# Redesigning a minibinder for a fungal sulfhydryl oxidase

A tryptophan sits in the short stretch between two cysteines of this fungal sulfhydryl oxidase, an enzyme that makes disulfide bonds. Its broad ring is a landmark of the site addressed by our 66-residue minibinder, which has two helices and a tail.

The structures and outcomes here all come from computation, so they are plausible predictions that no measurement has confirmed.

Target sequence: MAKEKSKGPNGAVASTPNTSTSATFPEQPADCPPDVEQLGRSSWTLLHSITGNYPVRPSPQLQDDTRRFMYTFSKLYPCWTCAEDFQRWLSEDKNAPRVSSREEFGRWMCEAHNAVNEKLGKNQFDCNKWEERWRTGWKDGRCDF

Starting binder: MSEEERERRAREYILEQLRRLSKQIKKAKKENDEVNLYNYKQQFRYFYRLYIAVLNGNFDDDFVWV

Predicted starting complex, target first:
Amino acid sequence: MAKEKSKGPNGAVASTPNTSTSATFPEQPADCPPDVEQLGRSSWTLLHSITGNYPVRPSPQLQDDTRRFMYTFSKLYPCWTCAEDFQRWLSEDKNAPRVSSREEFGRWMCEAHNAVNEKLGKNQFDCNKWEERWRTGWKDGRCDF
Amino acid sequence: MSEEERERRAREYILEQLRRLSKQIKKAKKENDEVNLYNYKQQFRYFYRLYIAVLNGNFDDDFVWV
Repeated sequence: MAKEKSKGPNGAVASTPNTSTSATFPEQPADCPPDVEQLGRSSWTLLHSITGNYPVRPSPQLQDDTRRFMYTFSKLYPCWTCAEDFQRWLSEDKNAPRVSSREEFGRWMCEAHNAVNEKLGKNQFDCNKWEERWRTGWKDGRCDF
Repeated sequence: MSEEERERRAREYILEQLRRLSKQIKKAKKENDEVNLYNYKQQFRYFYRLYIAVLNGNFDDDFVWV
């Protein structure tokens, strides 16, 4: 059973087998190549997790490597139109990856995610809460085990 | 931005992606590029399904890569 990960406070599990998954289309079997939605969910999970593990005070080398990683990732992402649009967004000076600290990188990643979601008409996440979502867990203890 | 304008911009964005993919699908067919043809068709199918979801007002709250 594909488990919906909606542990957030929104109160709706979108969640049972393939019905509202991706809104109206059937879920692919787990042992098949991922579709764009599966790829997107996994990719954001990885990217946000990288920010949560990023140092508070990263070395200059790590900052340079991380910046290069973001641009290279945008070129390699296996959805052509997605990748091209993300590259264009990254090319604007105001959107360059902020990698000077964990706080900056986590917040920047949230802003990047929000920019993608805005184009799709999806909800915006409160970037003041990025660290609760991706590193520490929610303060109400629901993530504590 | 009003909810109506937000939805209209989402529809316009998705339709643009479908147009871009349709052009690349034609090119991949002409060049006999089977790998890109498969990938572009899968991407087209995703955006088409997303377009239908937007028309039905059925937005998913999960983060999704575009």

Each variant is made from, and compared with, the best design so far: the working design. Changes are always to the binder.

## V64->Q

V64, in the tail, rests against target E37. With glutamine, the predicted effect is neutral, so valine stays. Q64 only grazes target K122, suggesting that the original contact contributes little.

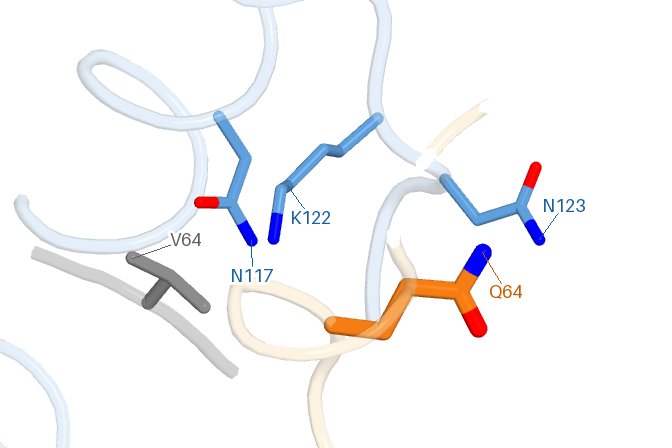
V64->Q overlaid on the new pose, with the old side chain gray, the new one orange, and target N117, K122 and N123 blue. The close-ups each come from a single predicted structure, whose polar contacts are dashed; the text counts only contacts that most of the models share.

## F63->L

Neighboring F63 lies against target H113 and F125. Leucine comes out level in the prediction and is not adopted. It meets target K122 instead, so the tail may have several comparable resting places.

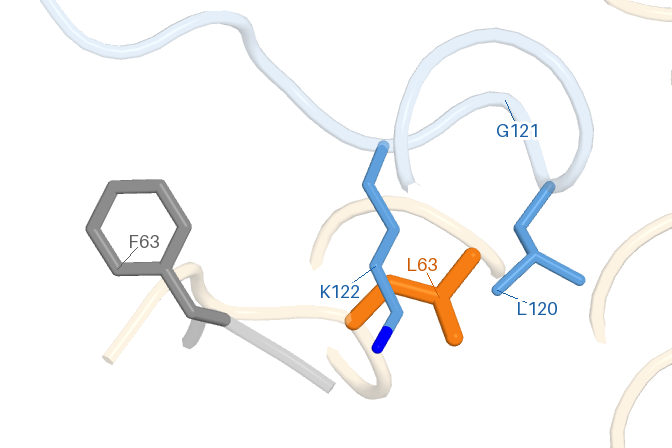
F63->L overlaid on the new pose, with target L120, G121 and K122.

## A10->D + F47->S + W65->L

A10 in the first helix touches target L120, F47 in the second meets target C82, and the tail's W65 nestles among target residues including W44, F73, Y77 and F86. The predicted effect is negative, and no reliable placement emerges. Putting charge beside a leucine while removing two rings plausibly weakens hydrophobic packing.

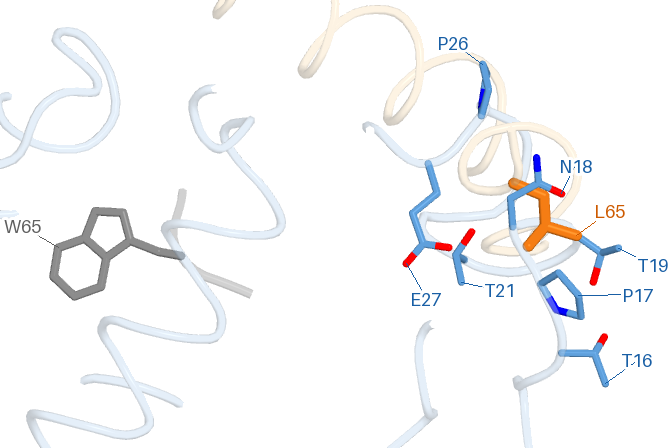
W65->L laid onto the earlier pose, with target T16, P17, N18 and P26.

## I52->N

I52, in the second helix, has no consistent target partner. Asparagine makes no appreciable difference in the prediction, and isoleucine remains. The variant's placement is uncertain, so contacts cannot explain the tie.

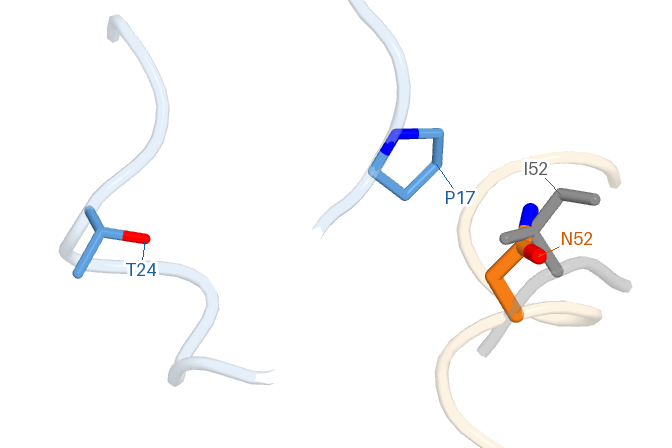
I52->N with target P17 and T24.

## Y13->E + Q24->Y + V66->Y

In the first helix, Y13 hydrogen-bonds to target D85 and leans on K119 and L120, while Q24 touches target W80. Terminal V66 meets target L120. This variant comes out behind in the prediction, without a dependable pose. Repulsion between the new glutamate and target D85 is one possible cause.

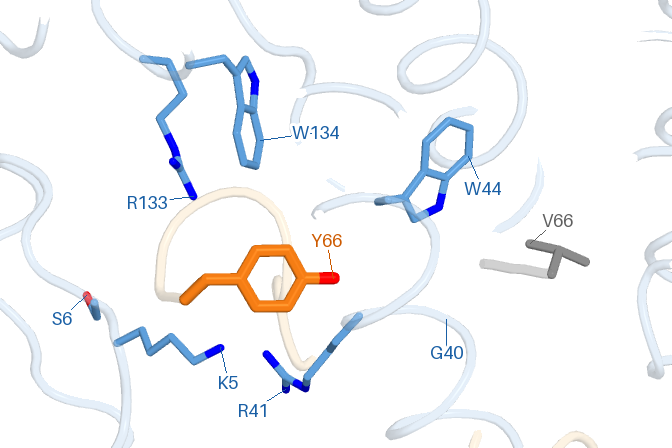
V66->Y laid onto the earlier pose, with target R41, W44 and W134.

## W65->I

Here W65, surrounded by the target's aromatic side chains, changes alone. The prediction is a draw, and tryptophan stays. Isoleucine merely brushes target residues such as R41, H113 and V116, so the tryptophan's snug starting fit may matter less than it appears to.

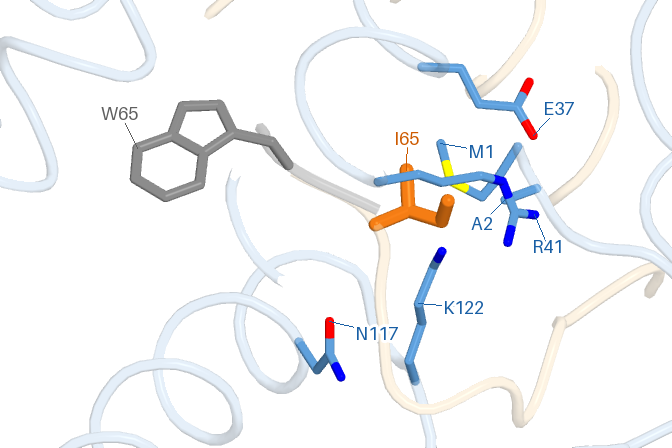
W65->I overlaid on the new pose, with target E37, R41, N117 and K122.

## A10->E + F59->W + V64->N

A10 touches target L120, while the tail's F59 and V64 meet target G121 and E37. Together the changes have a negative predicted effect, leaving the binder's position unresolved. Again an acid replaces a nonpolar neighbor of target L120, though the tail changes could also be responsible.

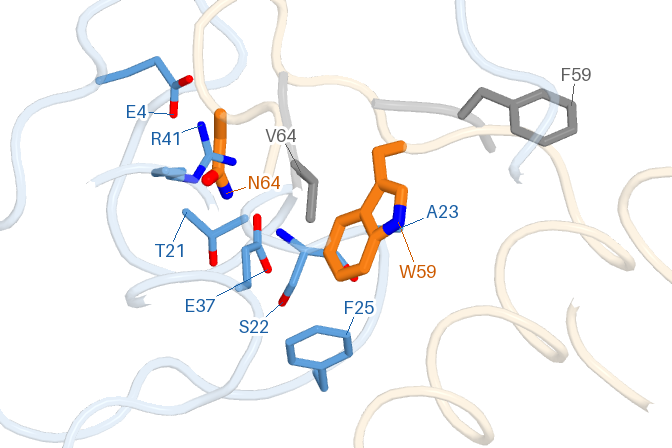
V64->N and F59->W laid onto the earlier pose, with target F25, E37 and R41.

## Y46->W

Y46, in the second helix, lies against target V36 and E37. Tryptophan comes out ahead in the prediction and enters the working design. The binder shifts, with W46 covering target D35, V36, L39 and C79, and binder F47 also reaching C79. The larger ring probably spans this mostly nonpolar patch better, outweighing some lost first-helix contacts.

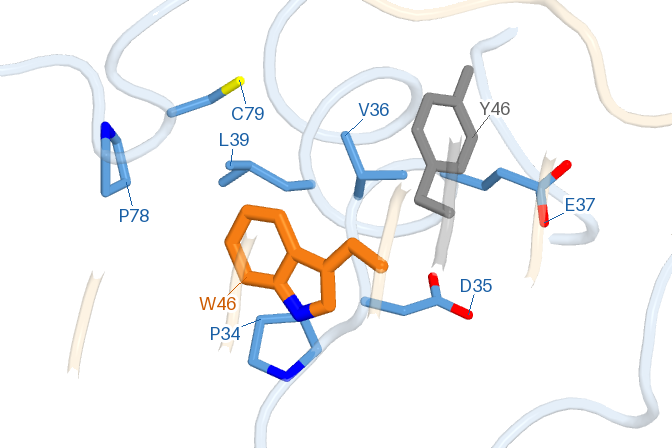
Y46->W with target D35, V36, L39 and C79.

## A10->F + Q24->A + Q43->E

A10 now only skims target L120, and Q24 touches target W80. Q43, in the second helix, meets target C79 and hydrogen-bonds to the W80 backbone. The predicted effect is positive, and all three changes carry forward.

F10 settles against target L120, A24 still touches W80, and E43 keeps its predecessor's contacts while also pressing against W80. Phenylalanine may fill a gap, and a carboxylate is a good acceptor for backbone NH groups, but the contributions cannot be separated.

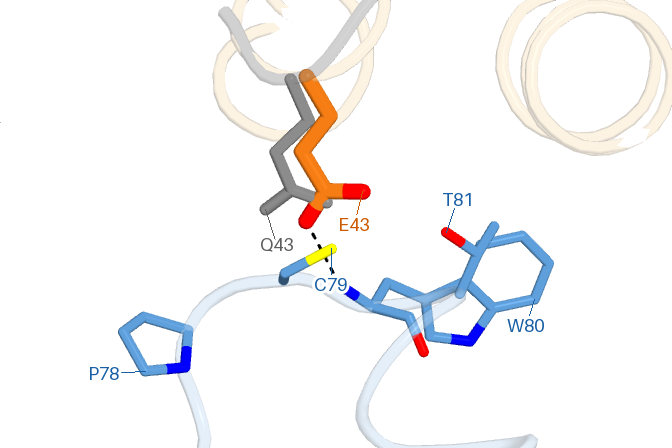
Q43->E with target P78, C79, W80 and T81.

## Y13->S + W65->K + V66->I

In the working design, Y13 rests on target L120, W65 rests on target R41, and V66 has no lasting partner. The combination falls behind in the prediction. The binder moves: S13 still meets L120, I66 reaches target R133 and W134, and K65 hardly engages R133. Losing two aromatic surfaces may cost more than the new contacts return.

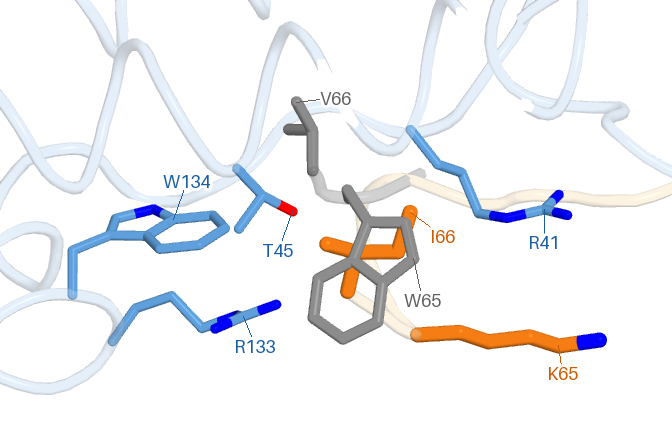
V66->I and W65->K overlaid on the new pose, with target R41, R133 and W134.

## Y13->R + R49->E + L50->I

Y13 sits against target L120, while R49 and L50 in the second helix lightly touch target Q28 and V36. The predicted effect is strongly negative, with no trustworthy pose. Arginine near target K119 could be unfavorable, as could the charge reversal at binder position 49.

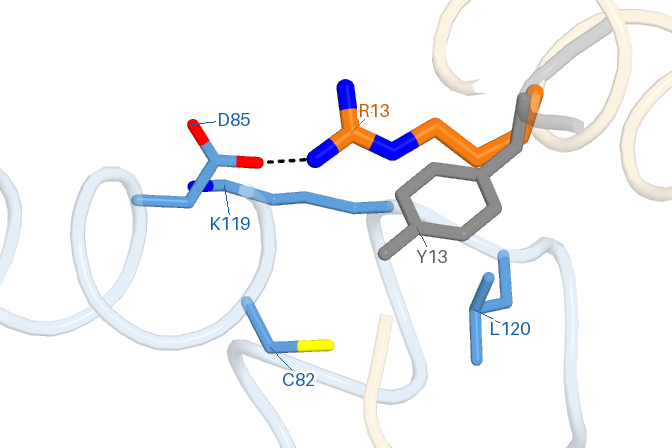
Y13->R with target C82, D85, K119 and L120.

## F47->H

F47 presses against target C79. Histidine comes out behind in the prediction. It makes only glancing contact with target C79 and T81, although binder E43 gains hydrogen bonds to T81. A smaller, more polar ring seems a poorer match for the cysteine's hydrophobic sulfur.

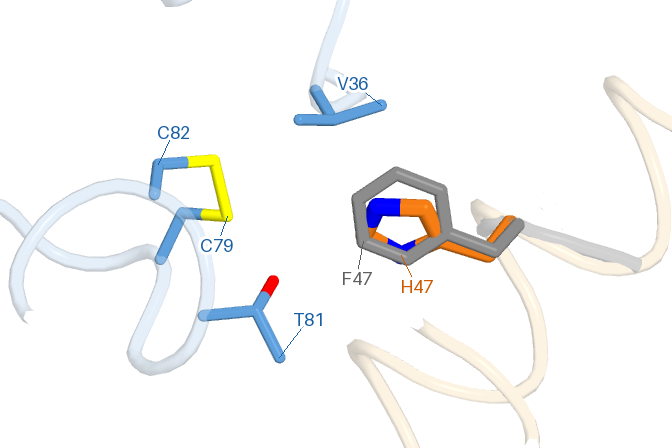
F47->H with target V36, C79, T81 and C82.

## W65->K

W65 lies along target R41. On its own, lysine has a negative predicted effect. It scarcely reaches target K3, the pose shifts, and binder Y13 leaves target L120. Since isoleucine is tolerated here in the starting design, positive charge near R41 may matter more than the missing ring.

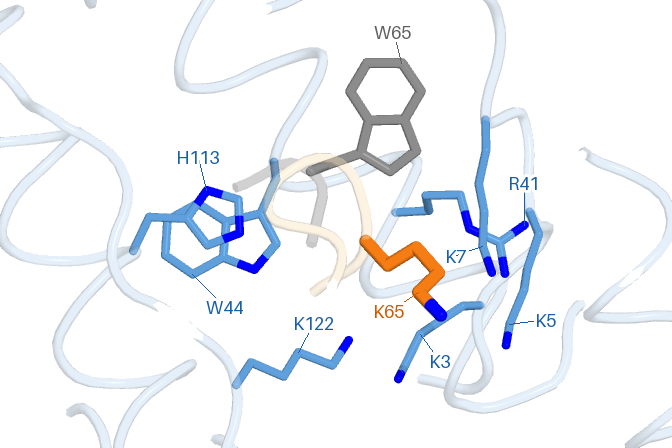
W65->K with target K3, R41, W44 and H113.

## R9->T + Y40->F + D61->P

R9, in the first helix, touches target G121 and hydrogen-bonds to the E118 backbone. Y40, in the second, meets target W80, and the tail's D61 grazes target K122 and N123. The prediction puts this variant ahead, making it the working design.

T9 and F40 retain the G121 and W80 contacts, while P61 forms a backbone-to-backbone hydrogen bond with N123. Binder R6 also gains bonds to the target backbone at G121 and K122. Proline may steady the tail, though its share of the gain is unknown.

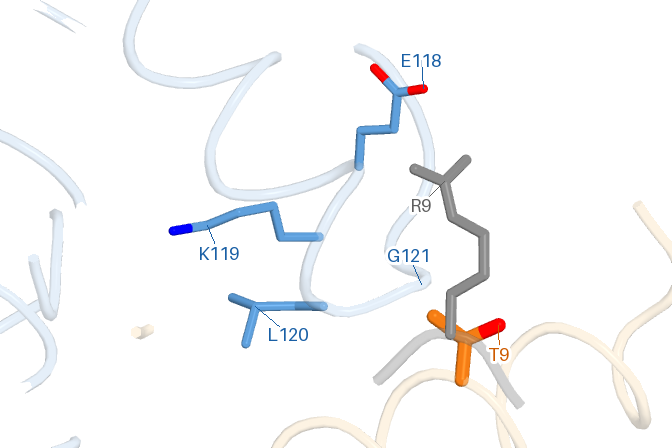
R9->T with target E118, K119, L120 and G121.

## F40->M + A53->W + D60->N

F40 touches target W80, A53 in the second helix touches target F25, and the tail's D60 bonds through its backbone to target K122. This variant lands far behind in the prediction. M40 stays on W80 and W53 spreads across target A23, T24 and F25, but the binder shifts. Its bonds from positions 6 and 60 disappear, and W46 leaves target L39. Bulk at 53 may push the helices out of place.

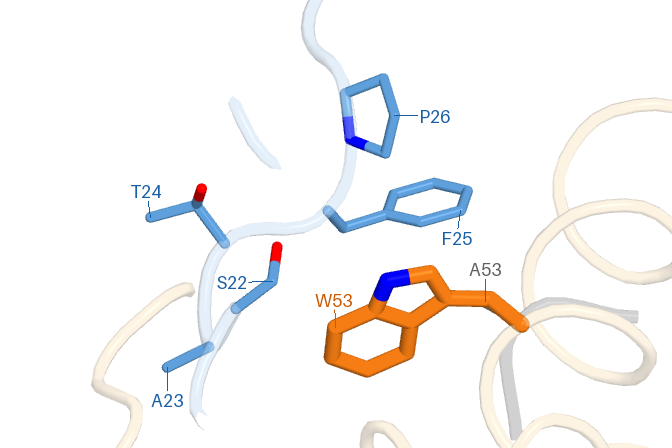
A53->W with target A23, T24, F25 and P26.

## F59->I + W65->Y + V66->I

F59 is only loosely in touch with target G121 and K122, as is W65 with target V36, E37, G40 and R41. V66 rests on target V36 and L120. The predicted effect is positive, and the working design takes all three changes.

In a shifted pose, I59 and binder L50 meet target F25. Y65 lies against target R41, W44 and H113, its backbone bonding to E37. I66 keeps valine's partners and adds a backbone hydrogen bond to W44. The tail as a whole appears better seated.

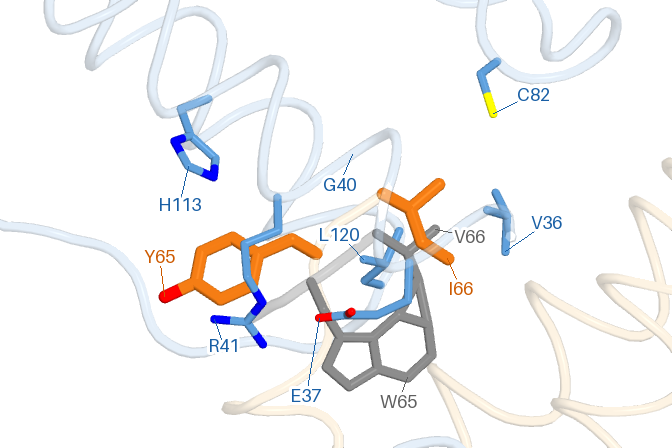
W65->Y and V66->I with target V36, E37, R41, H113 and L120.

## F10->L + L50->V + N56->V

F10 and L50 contact target L120 and F25, while N56, late in the second helix, has no regular partner. The variant trails in the prediction. Both smaller side chains keep their partners, but binder W46 loses target C79, and the tail loses backbone bonds to target E37 and R41. Reduced bulk may loosen the wider fit.

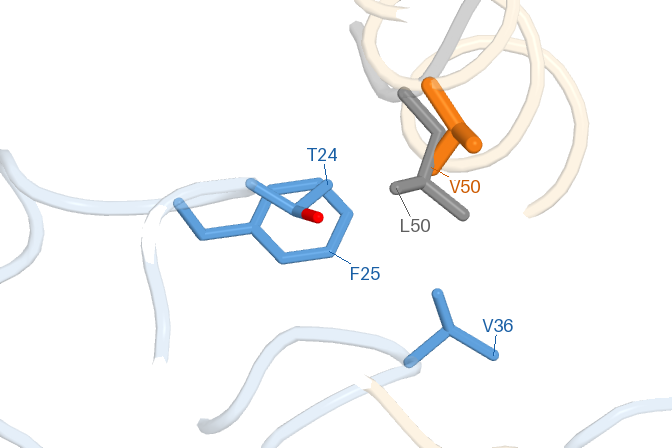
L50->V with target T24, F25 and V36.

## D62->N + V64->I + Y65->K

D62 hydrogen-bonds to target N123, V64 contacts target E37 and K122, and Y65 covers target R41, W44 and H113. Here the predicted effect is negative. N62 stays with N123 and I64 with K122, while K65 meets target K3, E37 and R41 but misses W44 and H113. Lysine is a likely culprit, given its earlier result alone.

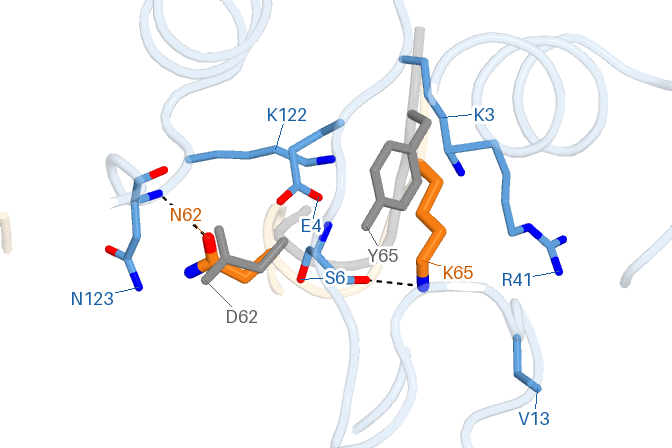
Y65->K and D62->N with target K3, R41, K122 and N123.

## F40->V + W46->F + F47->L

These second-helix rings meet the target at W80 (F40), at D35, V36 and C79 (W46), and at C79 (F47). Shrinking all three has a large negative predicted effect. V40 still touches W80, but as the binder moves, F46 trades C79 for target F25 and L47 loses steady contact. Covering the cysteine region probably takes larger side chains.

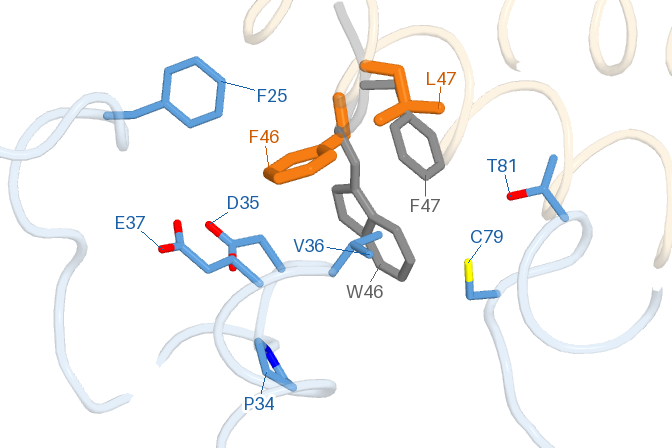
W46->F and F47->L with target F25, D35, V36 and C79.

## The resulting design

The best design combines R9->T + A10->F + Q24->A + Y40->F + Q43->E + Y46->W + F59->I + D61->P + W65->Y + V66->I. It comes out far ahead of the start in the prediction, with a confidently modelled interface.

Final binder: MSEEERERTFREYILEQLRRLSKAIKKAKKENDEVNLYNFKQEFRWFYRLYIAVLNGNIDPDFVYI

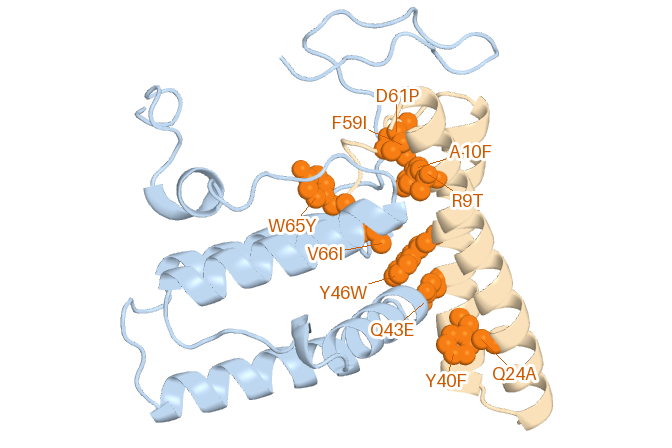
The final complex, with the target pale blue, the binder pale orange and the changed side chains as orange spheres.

## What this target wants

The predictions favor large hydrophobic rings beside target C79: tryptophan at binder position 46 and phenylalanine at 47, each supported by a single-change comparison.

Evidence from combined changes is less direct. Around target W80 and T81, it favors binder F40, a small A24 and a hydrogen-bond-accepting E43, with the unchanged R20 pairing with target E84 and D85. Target L120 suits aromatic residues at binder positions 10 and 13, and target F25 suits aliphatic L50 and I59. The favored tail has P61, an uncharged Y65 against target R41, W44 and H113, and a hydrophobic I66.

The predictions argue most directly against lysine at binder position 65 and histidine at 47. More tentatively, they discourage acids at 10, replacing Y13 with a charged or small polar residue, adding bulk at 53, and shrinking the rings at 40, 46 and 47.